How does a small protein hold on to a surface that is part greasy helix and part polar loop? The site on this DUF892 family protein from Halomonas presents leucine, alanine and aromatic side chains, bordered by charged residues and a threonine-rich N-terminal stretch. A binder has to cover nonpolar surface without leaving polar groups stranded away from water.

Target sequence: MNTLTTHTLLPLEQLALASAHETKERHRYRGLARRLRATAPEASRLMAELGRECEQRLETLRDAARALGLSACLVIDDTEASTSGKRQRLFSVDVALERQALKQTLESADASRRFFEWLLETNATPELYRPLLACVAQKRAECRVLGERLAQSSLEA

Starting minibinder: MRRARRRIRRLERAAGPRIAQMLESYLRSDDPEDREFGAFALLVLYPEYADEIEEVLREIDRAA

Co-folded model of the target and the binder:
Amino acid sequence: MNTLTTHTLLPLEQLALASAHETKERHRYRGLARRLRATAPEASRLMAELGRECEQRLETLRDAARALGLSACLVIDDTEASTSGKRQRLFSVDVALERQALKQTLESADASRRFFEWLLETNATPELYRPLLACVAQKRAECRVLGERLAQSSLEA
Amino acid sequence: MRRARRRIRRLERAAGPRIAQMLESYLRSDDPEDREFGAFALLVLYPEYADEIEEVLREIDRAA
Repeated sequence: MNTLTTHTLLPLEQLALASAHETKERHRYRGLARRLRATAPEASRLMAELGRECEQRLETLRDAARALGLSACLVIDDTEASTSGKRQRLFSVDVALERQALKQTLESADASRRFFEWLLETNATPELYRPLLACVAQKRAECRVLGERLAQSSLEA
Repeated sequence: MRRARRRIRRLERAAGPRIAQMLESYLRSDDPEDREFGAFALLVLYPEYADEIEEVLREIDRAA
């Protein structure tokens, strides 16, 4: 609790971090959807849906940036080069089997939820409170959906 | 650790006090997850210093 690395973040910093994170997550979910399409079509559709939710959150973040007059400053969101194969440490998934992919995806979603909770904790900008809270709520729901799908997979195996 | 603090001061002179504050927060953190989030933040916010940031983070991690 008292070991926080940063007390507060500036609004542009929070928007850039949230946008960079969601861009990487969108890329990850889209890749999982492609790799699972032939072998696990229901899991593939779930991953595609989660990728669309990342896109919706990115739109929400862009709207918040626009409301704050920071739209030009979010150029970082367009640097897709930073989303190469080096994103494994925080939110990577190794797709070998459907159940393993779901398990690793749940772990990554859990870390993503904690990351947004950290963003909310470091927020000192009132206009960003509701957008960040909405992102946290969506990440919590994502964790619940993945947990339920993983539990269902265990019973069917 | 003296090497890491010298590098932080060098980055502060080059990029301003904000990057140094974030690196000092990383140095003080005991939580691996807070360190992971802090490292991600540094690399997203200061991509032009990515190599230097990674060197400092490796030195801090090595000392821990």

All structures and binding effects here come from computation, not from measurement.

At the start, the binder's third helix lays Phe37, Phe40, Ala41, Val44 and Leu45 against the target's helices, while its Glu33 pairs with target Arg114. From the second helix, binder Arg18 forms a salt bridge with target Glu13 and a hydrogen bond to the backbone of target Thr8. Each mutant is made from, and compared with, the best binder so far, called the working design.

Problem. Are R18V, F40A and L45Y together predicted to weaken or strengthen binding?

Solution. They weaken it, and the starting design stays. No reliable bound arrangement emerges, so any explanation rests on the old contacts. Valine cannot reproduce the salt bridge of binder Arg18, and alanine lacks the ring that binder Phe40 spreads over target Leu17, Ala20, His21 and Phe115. Either loss could matter, as could the tyrosine.

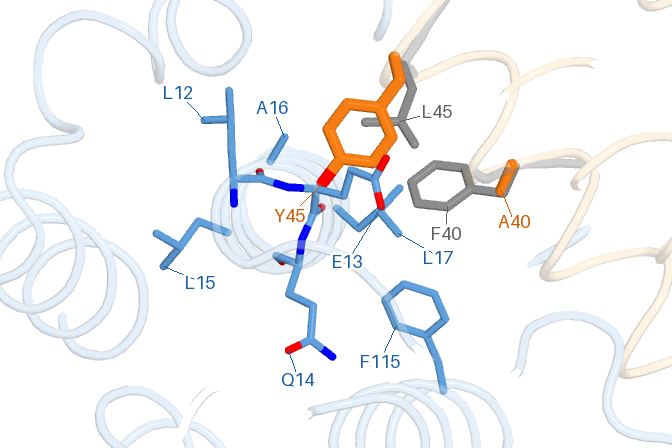
L45Y and F40A are overlaid on the earlier pose near target Glu13, Leu17 and Phe115, with old side chains gray, new ones orange and target residues blue. These views use one predicted model apiece and draw its polar contacts as dashes; the text follows the consensus of the predictions, so the two can differ.

Problem. Is the binder expected to bind better with R18W, F37W and L45Y?

Solution. No, far worse. Binder Phe37 originally rests against target Arg114, Phe115 and Trp118, and binder Leu45 against target Glu13. Larger rings may crowd those places just as the Arg18 salt bridge disappears from the binder, but the mutant's placement is too uncertain to tell.

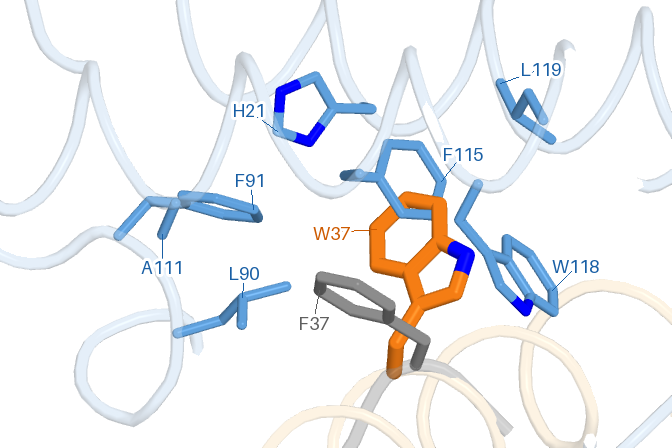
F37W is overlaid on the earlier pose beside target Phe115 and Trp118.

Problem. In your view, do M22F, F37M and A41V make the binder stick better?

Solution. Yes, predicted binding improves greatly, and this mutant becomes the working design. Binder Met22 has no lasting contact, whereas Phe22 reaches target Leu9. Binder Met37 keeps target Phe115 and Trp118 and trades Arg114 for Leu4. Binder Val41 touches target Trp118 as well as Leu17, and binder Leu45 now also meets that leucine. Fuller nonpolar packing probably explains the gain, though no single mutation can take the credit.

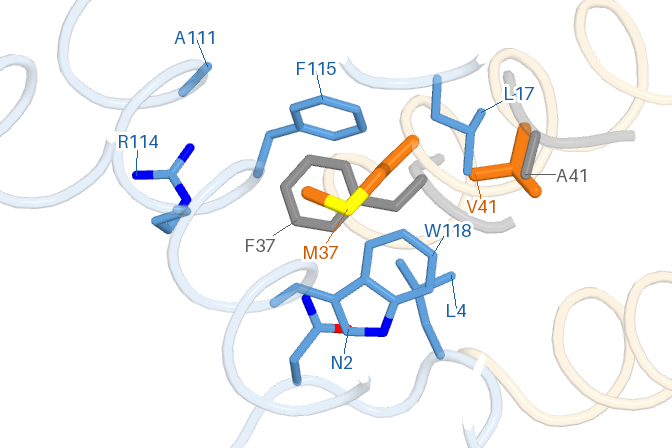
F37M and A41V appear with target Leu4, Leu17, Phe115 and Trp118.

Problem. Do E33Q, D34E and F40M favour binding or disfavour it?

Solution. They strongly disfavour it in the prediction. Neutral Gln33 on the binder loses the salt bridge to target Arg114, and binder Glu34 gives up the hydrogen bonds that aspartate makes to target Thr3. Binder Met40 retains target His21 and Phe115 but misses Leu17 and Ala20. Polar and nonpolar contacts erode together, so their costs cannot be separated.

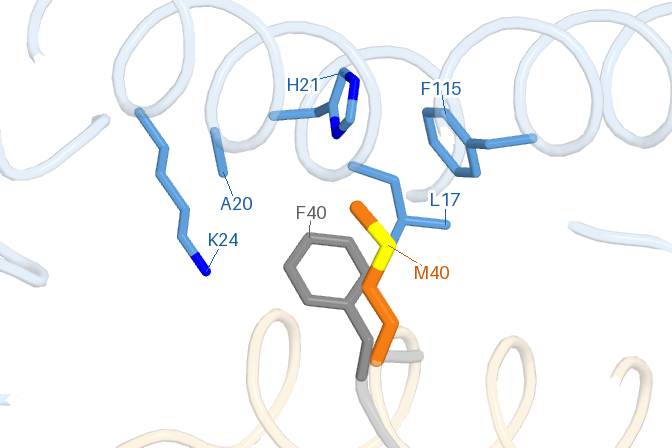
F40M is shown among target Leu17, Ala20, His21 and Phe115.

Problem. Does D34S confer improved recognition of the target?

Solution. Yes, predicted recognition improves, and D34S joins the working design. Near the start of the binder's third helix, Asp34 hydrogen-bonds to both the side chain and the backbone of target Thr3. Serine keeps only the side-chain bond, and binder Ser25 loses its packing against target Leu4, so the contacts do not explain the gain. Perhaps a small neutral group is easier to shield from water than a carboxylate.

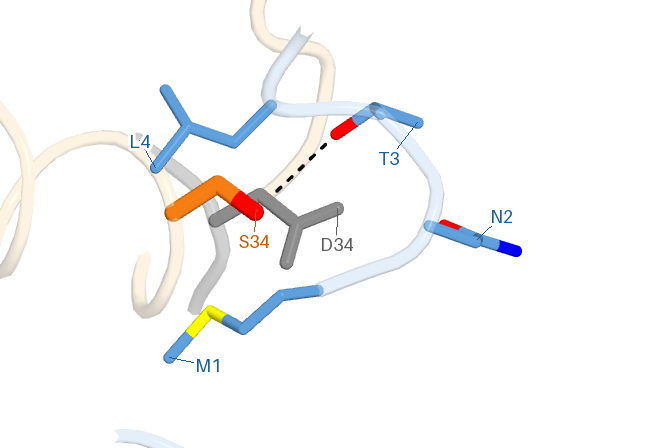
D34S sits beside target Met1, Asn2, Thr3 and Leu4.

Problem. Claim: the F22E mutant is a better binder than the working design. Agree or disagree?

Solution. Disagree; it is predicted to bind far worse. Binder Phe22 lies against target Leu9, while glutamate only grazes target Leu4. The binder shifts, gaining contacts with target His7, but its Met37 and Val41 both leave target Trp118. This suggests that the ring helps seat the neighbouring helix too.

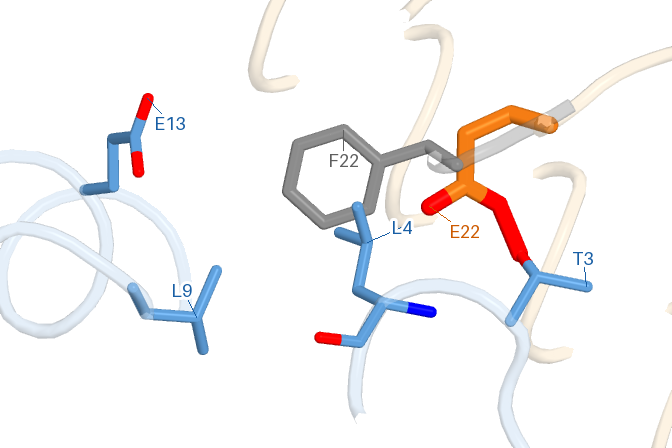
F22E is drawn with target Leu4, Leu9 and Glu13.

Problem. Do R18Y, F22W and E33Y weaken or strengthen binding?

Solution. They weaken predicted binding sharply. Binder Tyr18 leans on target His7, abandoning arginine's contacts with Thr8, Leu10 and Glu13. Binder Trp22 meets target Leu4 and Trp118 instead of Leu9. Binder Tyr33 touches target Ala111 and Arg114 and hydrogen-bonds to the Phe115 backbone, but makes no salt bridge. The new aromatic contacts apparently cannot repay what is lost.

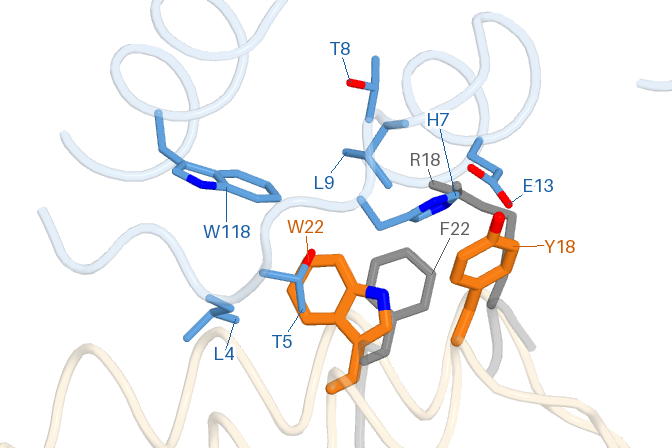
F22W and R18Y appear near target Leu4, His7, Leu9 and Trp118.

Problem. Does the binder bind the target better with L45Y alone?

Solution. No, the prediction is far worse. Binder Leu45 fits against target Glu13 and Leu17, and with tyrosine no dependable complex is found. A long, rigid ring with a polar tip may be unable to occupy the space that suits leucine.

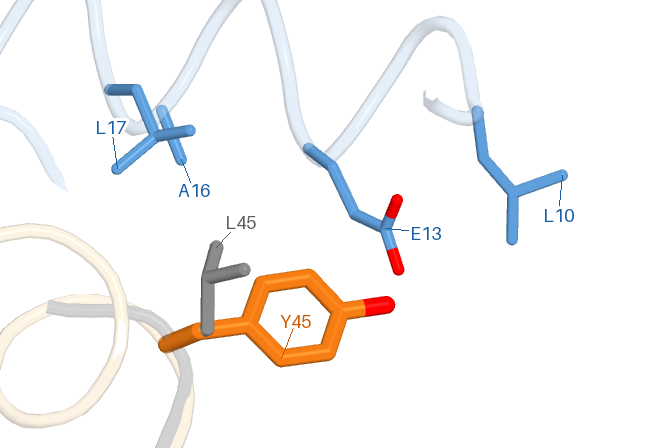
L45Y is overlaid on the earlier pose next to target Glu13, Ala16 and Leu17.

Problem. Would you expect R28S, E33D and M37R to make the binder stick better?

Solution. No, computed binding stays roughly where it is, and the working design is kept. Binder Ser28 drops a faint contact with target Thr5, and the shorter Asp33 hardly reaches target Arg114. Binder Arg37 keeps target Trp118 but loses methionine's contacts with Met1 and Phe115 as the binder shifts. The contacts do not explain why these losses cost so little, though arginine's long chain may partly stand in for methionine.

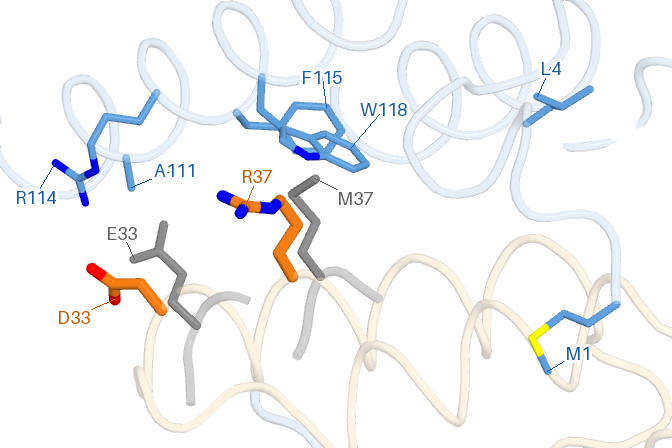
M37R and E33D are shown with target Met1, Arg114, Phe115 and Trp118.

Problem. Does F22L favour binding or disfavour it?

Solution. It heavily disfavours modelled binding. The contact between binder Phe22 and target Leu9 gives way to a complex too uncertain to interpret. Since leucine is also nonpolar, greasiness alone seems insufficient here; the reach or flat face of the ring may matter.

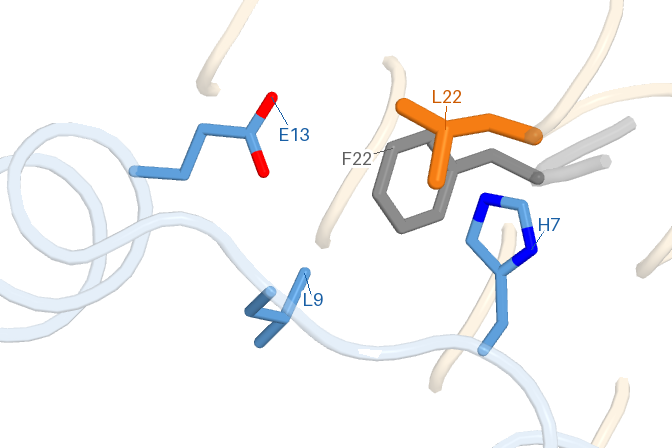
F22L appears beside target His7, Leu9 and Glu13.

Problem. Do R28L, F40M and V44R confer improved recognition of the target?

Solution. No, predicted recognition worsens greatly, and the mutant has no well-defined placement. Binder Arg28 only brushes target Thr5, but binder Phe40 and Val44 share the patch around target Leu17 and Ala20. Putting a long, charged arginine there is a plausible cause, although the other mutations may contribute.

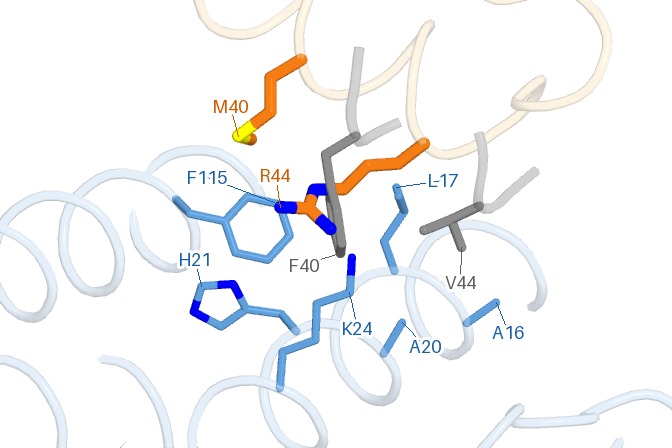
V44R and F40M are drawn with target Ala16, Leu17, Ala20 and His21.

Problem. Claim: the R28K mutant binds better than the working design. Agree or disagree?

Solution. Disagree; it is predicted to be about equal, and is not adopted. Arg28, on the binder's second helix, has only a glancing contact with target Thr5, and lysine has no persistent one. Swapping one positive side chain for another at the fringe probably changes little.

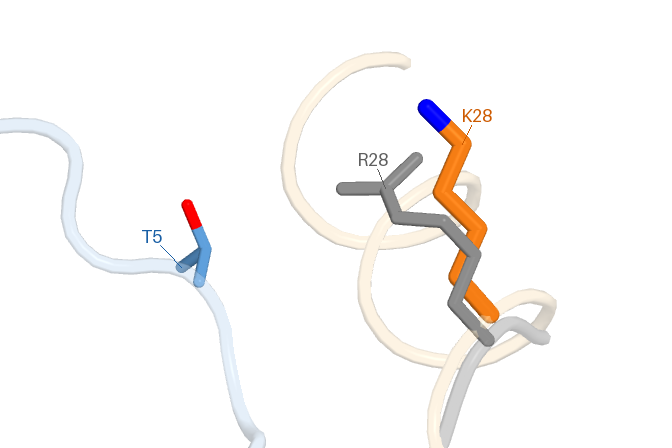
R28K is shown with target Thr5.

Problem. Does F40E weaken or strengthen binding to the target?

Solution. It weakens computed binding. Binder Glu40 gains a salt bridge to target Lys24 but surrenders the ring's packing against Leu17, Ala20, His21 and Phe115. Binder Val44 also loses target Ala16. The charge pair seems a poor exchange for covering this largely nonpolar patch.

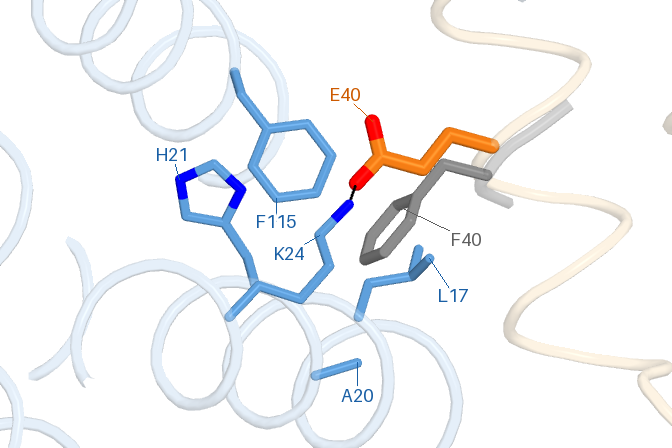
F40E appears among target Leu17, His21, Lys24 and Phe115.

Problem. Does the binder bind better with V44Y?

Solution. No, it is expected to bind far worse. Binder Val44 sits on target Ala16, Leu17 and Ala20. Tyrosine leaves target Ala16, extends to Lys24 and Phe115, and hydrogen-bonds to His21. Meanwhile the binder shifts, and its Phe40 loses target Leu17 and Ala20. The new ring appears to compete with its neighbour, so a residue can gain contacts while the interface suffers.

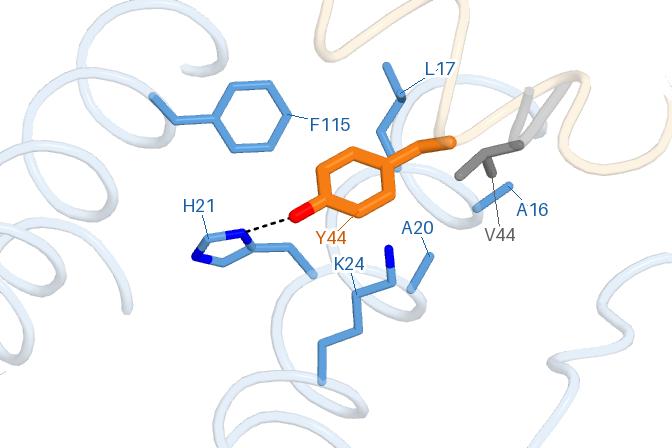
V44Y is drawn against target Ala20, His21, Lys24 and Phe115.

Problem. What is your view of F22Y, S25K and V44A: do they make the binder stick better?

Solution. No, they make predicted binding much worse, leaving no trustworthy structure. On the binder, Tyr22 adds a hydroxyl to the ring facing target Leu9, Lys25 brings bulk and charge near target Leu4 and Thr5, and Ala44 offers less surface to target Leu17. Any of these could be responsible.

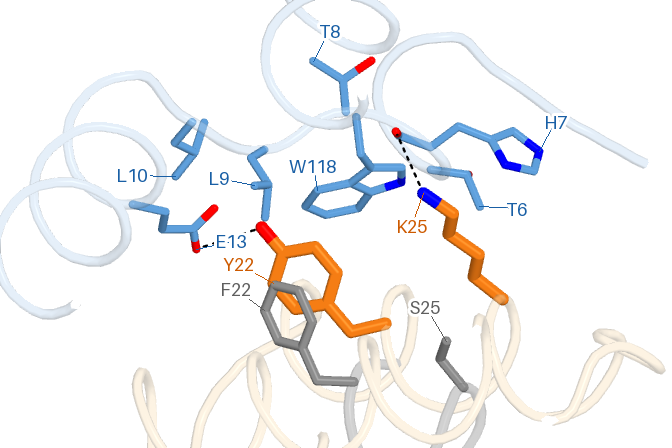
F22Y and S25K appear near target His7, Thr8 and Leu9.

Problem. Do R18Y, Q21L and M37D favour binding or disfavour it?

Solution. They are predicted to disfavour it strongly, and the new contacts cannot be assigned. Binder Gln21 has only a slight touch on target His7 to lose. Likelier causes are the removal of the salt bridge from binder Arg18 and the arrival of a short, charged aspartate where binder Met37 meets target Phe115 and Trp118.

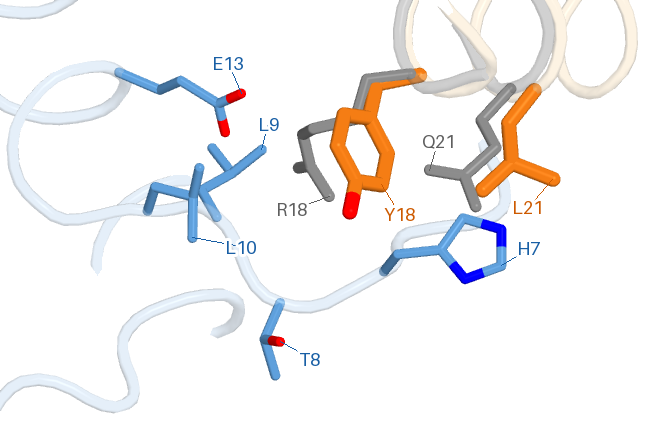
R18Y and Q21L are overlaid on the earlier pose by target His7, Thr8 and Glu13.

Problem. Do E33A, M37F and F40E confer improved recognition?

Solution. No, modelled recognition worsens greatly. Binder Ala33 cannot pair with target Arg114, binder Phe37 keeps target Phe115 and Trp118 but not Met1, and binder Glu40 again trades packing for a salt bridge to target Lys24. The drop exceeds that of F40E alone, suggesting an added cost from one or both of the other mutations.

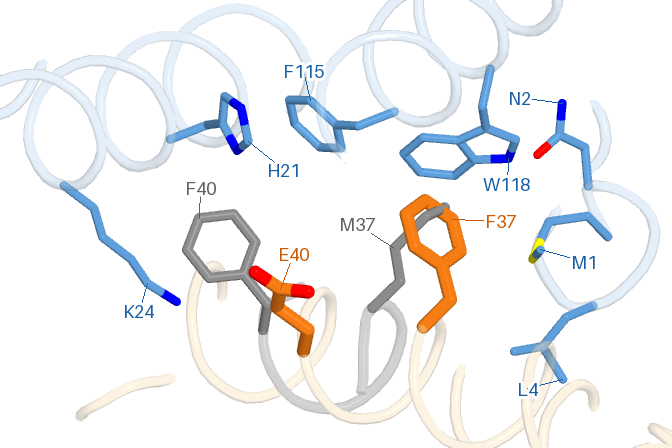
M37F and F40E are shown with target Met1, Lys24, Phe115 and Trp118.

Problem. Claim: the V41L mutant is a better binder than the working design. Agree or disagree?

Solution. Disagree; its computed binding is far worse. Binder Val41 spans target Leu17 and Trp118. With leucine the binder docks differently, and that side chain meets target Leu17, Ala20, His21 and Phe115, the patch otherwise covered by binder Phe40. The original arrangement seems to have no room for the extra carbon.

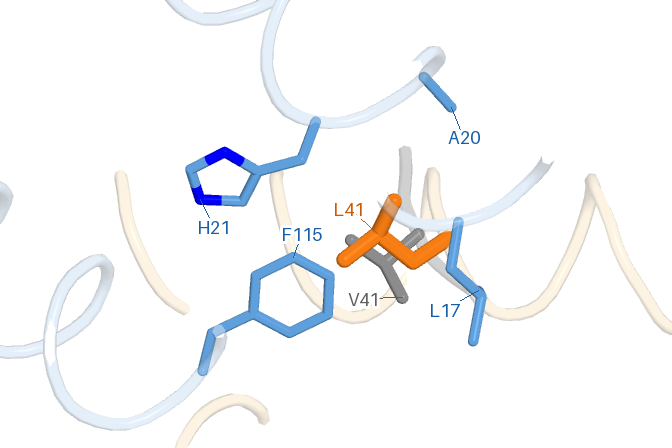
V41L appears near target Leu17, Ala20, His21 and Phe115, with the old binder overlaid on the new pose.

Problem. Does S34E weaken or strengthen binding?

Solution. It weakens predicted binding, so serine stays. Binder Ser34 hydrogen-bonds to target Thr3, whereas the longer glutamate bonds to the backbone of target Asn2. Binder Arg18 also loses target Leu10. Both acids fare worse than serine here, which suggests a preference for a small, uncharged partner for the loop.

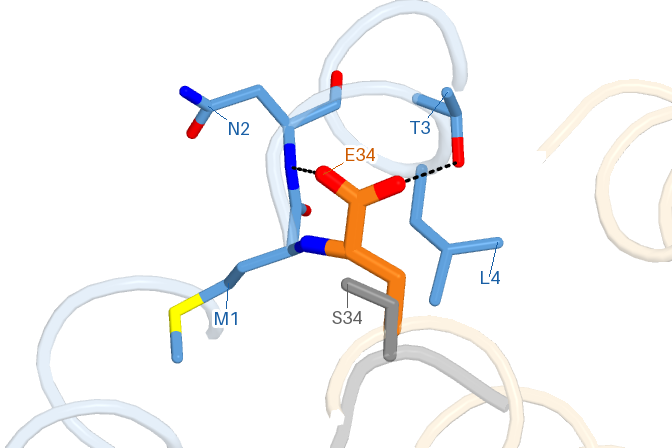
S34E is drawn beside target Asn2 and Thr3.

The best design overall carries M22F, D34S, F37M and A41V. It is predicted to bind far better than the start, with a confidently modelled interface.

Final sequence: MRRARRRIRRLERAAGPRIAQFLESYLRSDDPESREMGAFVLLVLYPEYADEIEEVLREIDRAA

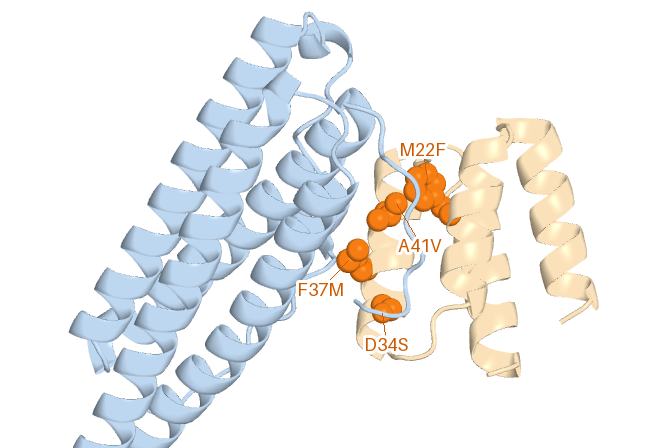
The whole final complex shows the target in pale blue and the binder in pale orange, with side chains that differ from the start as orange spheres.

For this target, the predictions favour a closely fitted nonpolar face on the binder's third helix. Binder Phe40 covers target Leu17, Ala20, His21 and Phe115, supported by compact valines at binder positions 41 and 44 and leucine at 45. Methionine suits binder position 37, against target Phe115 and Trp118, though arginine is tolerated in one combination. At binder position 22, phenylalanine against target Leu9 is clearly preferred to leucine or glutamate.

Around that core, the predictions favour a small, neutral hydrogen-bonding residue at binder position 34, facing target Thr3. Binder Arg18 seems worth keeping for target Thr8 and Glu13, although it is never changed alone, while binder position 28, and perhaps 33, allows some latitude. The changes to avoid are acids at binder positions 22, 34 and 40, and extra bulk at 41, 44 and 45, even when it brings new contacts.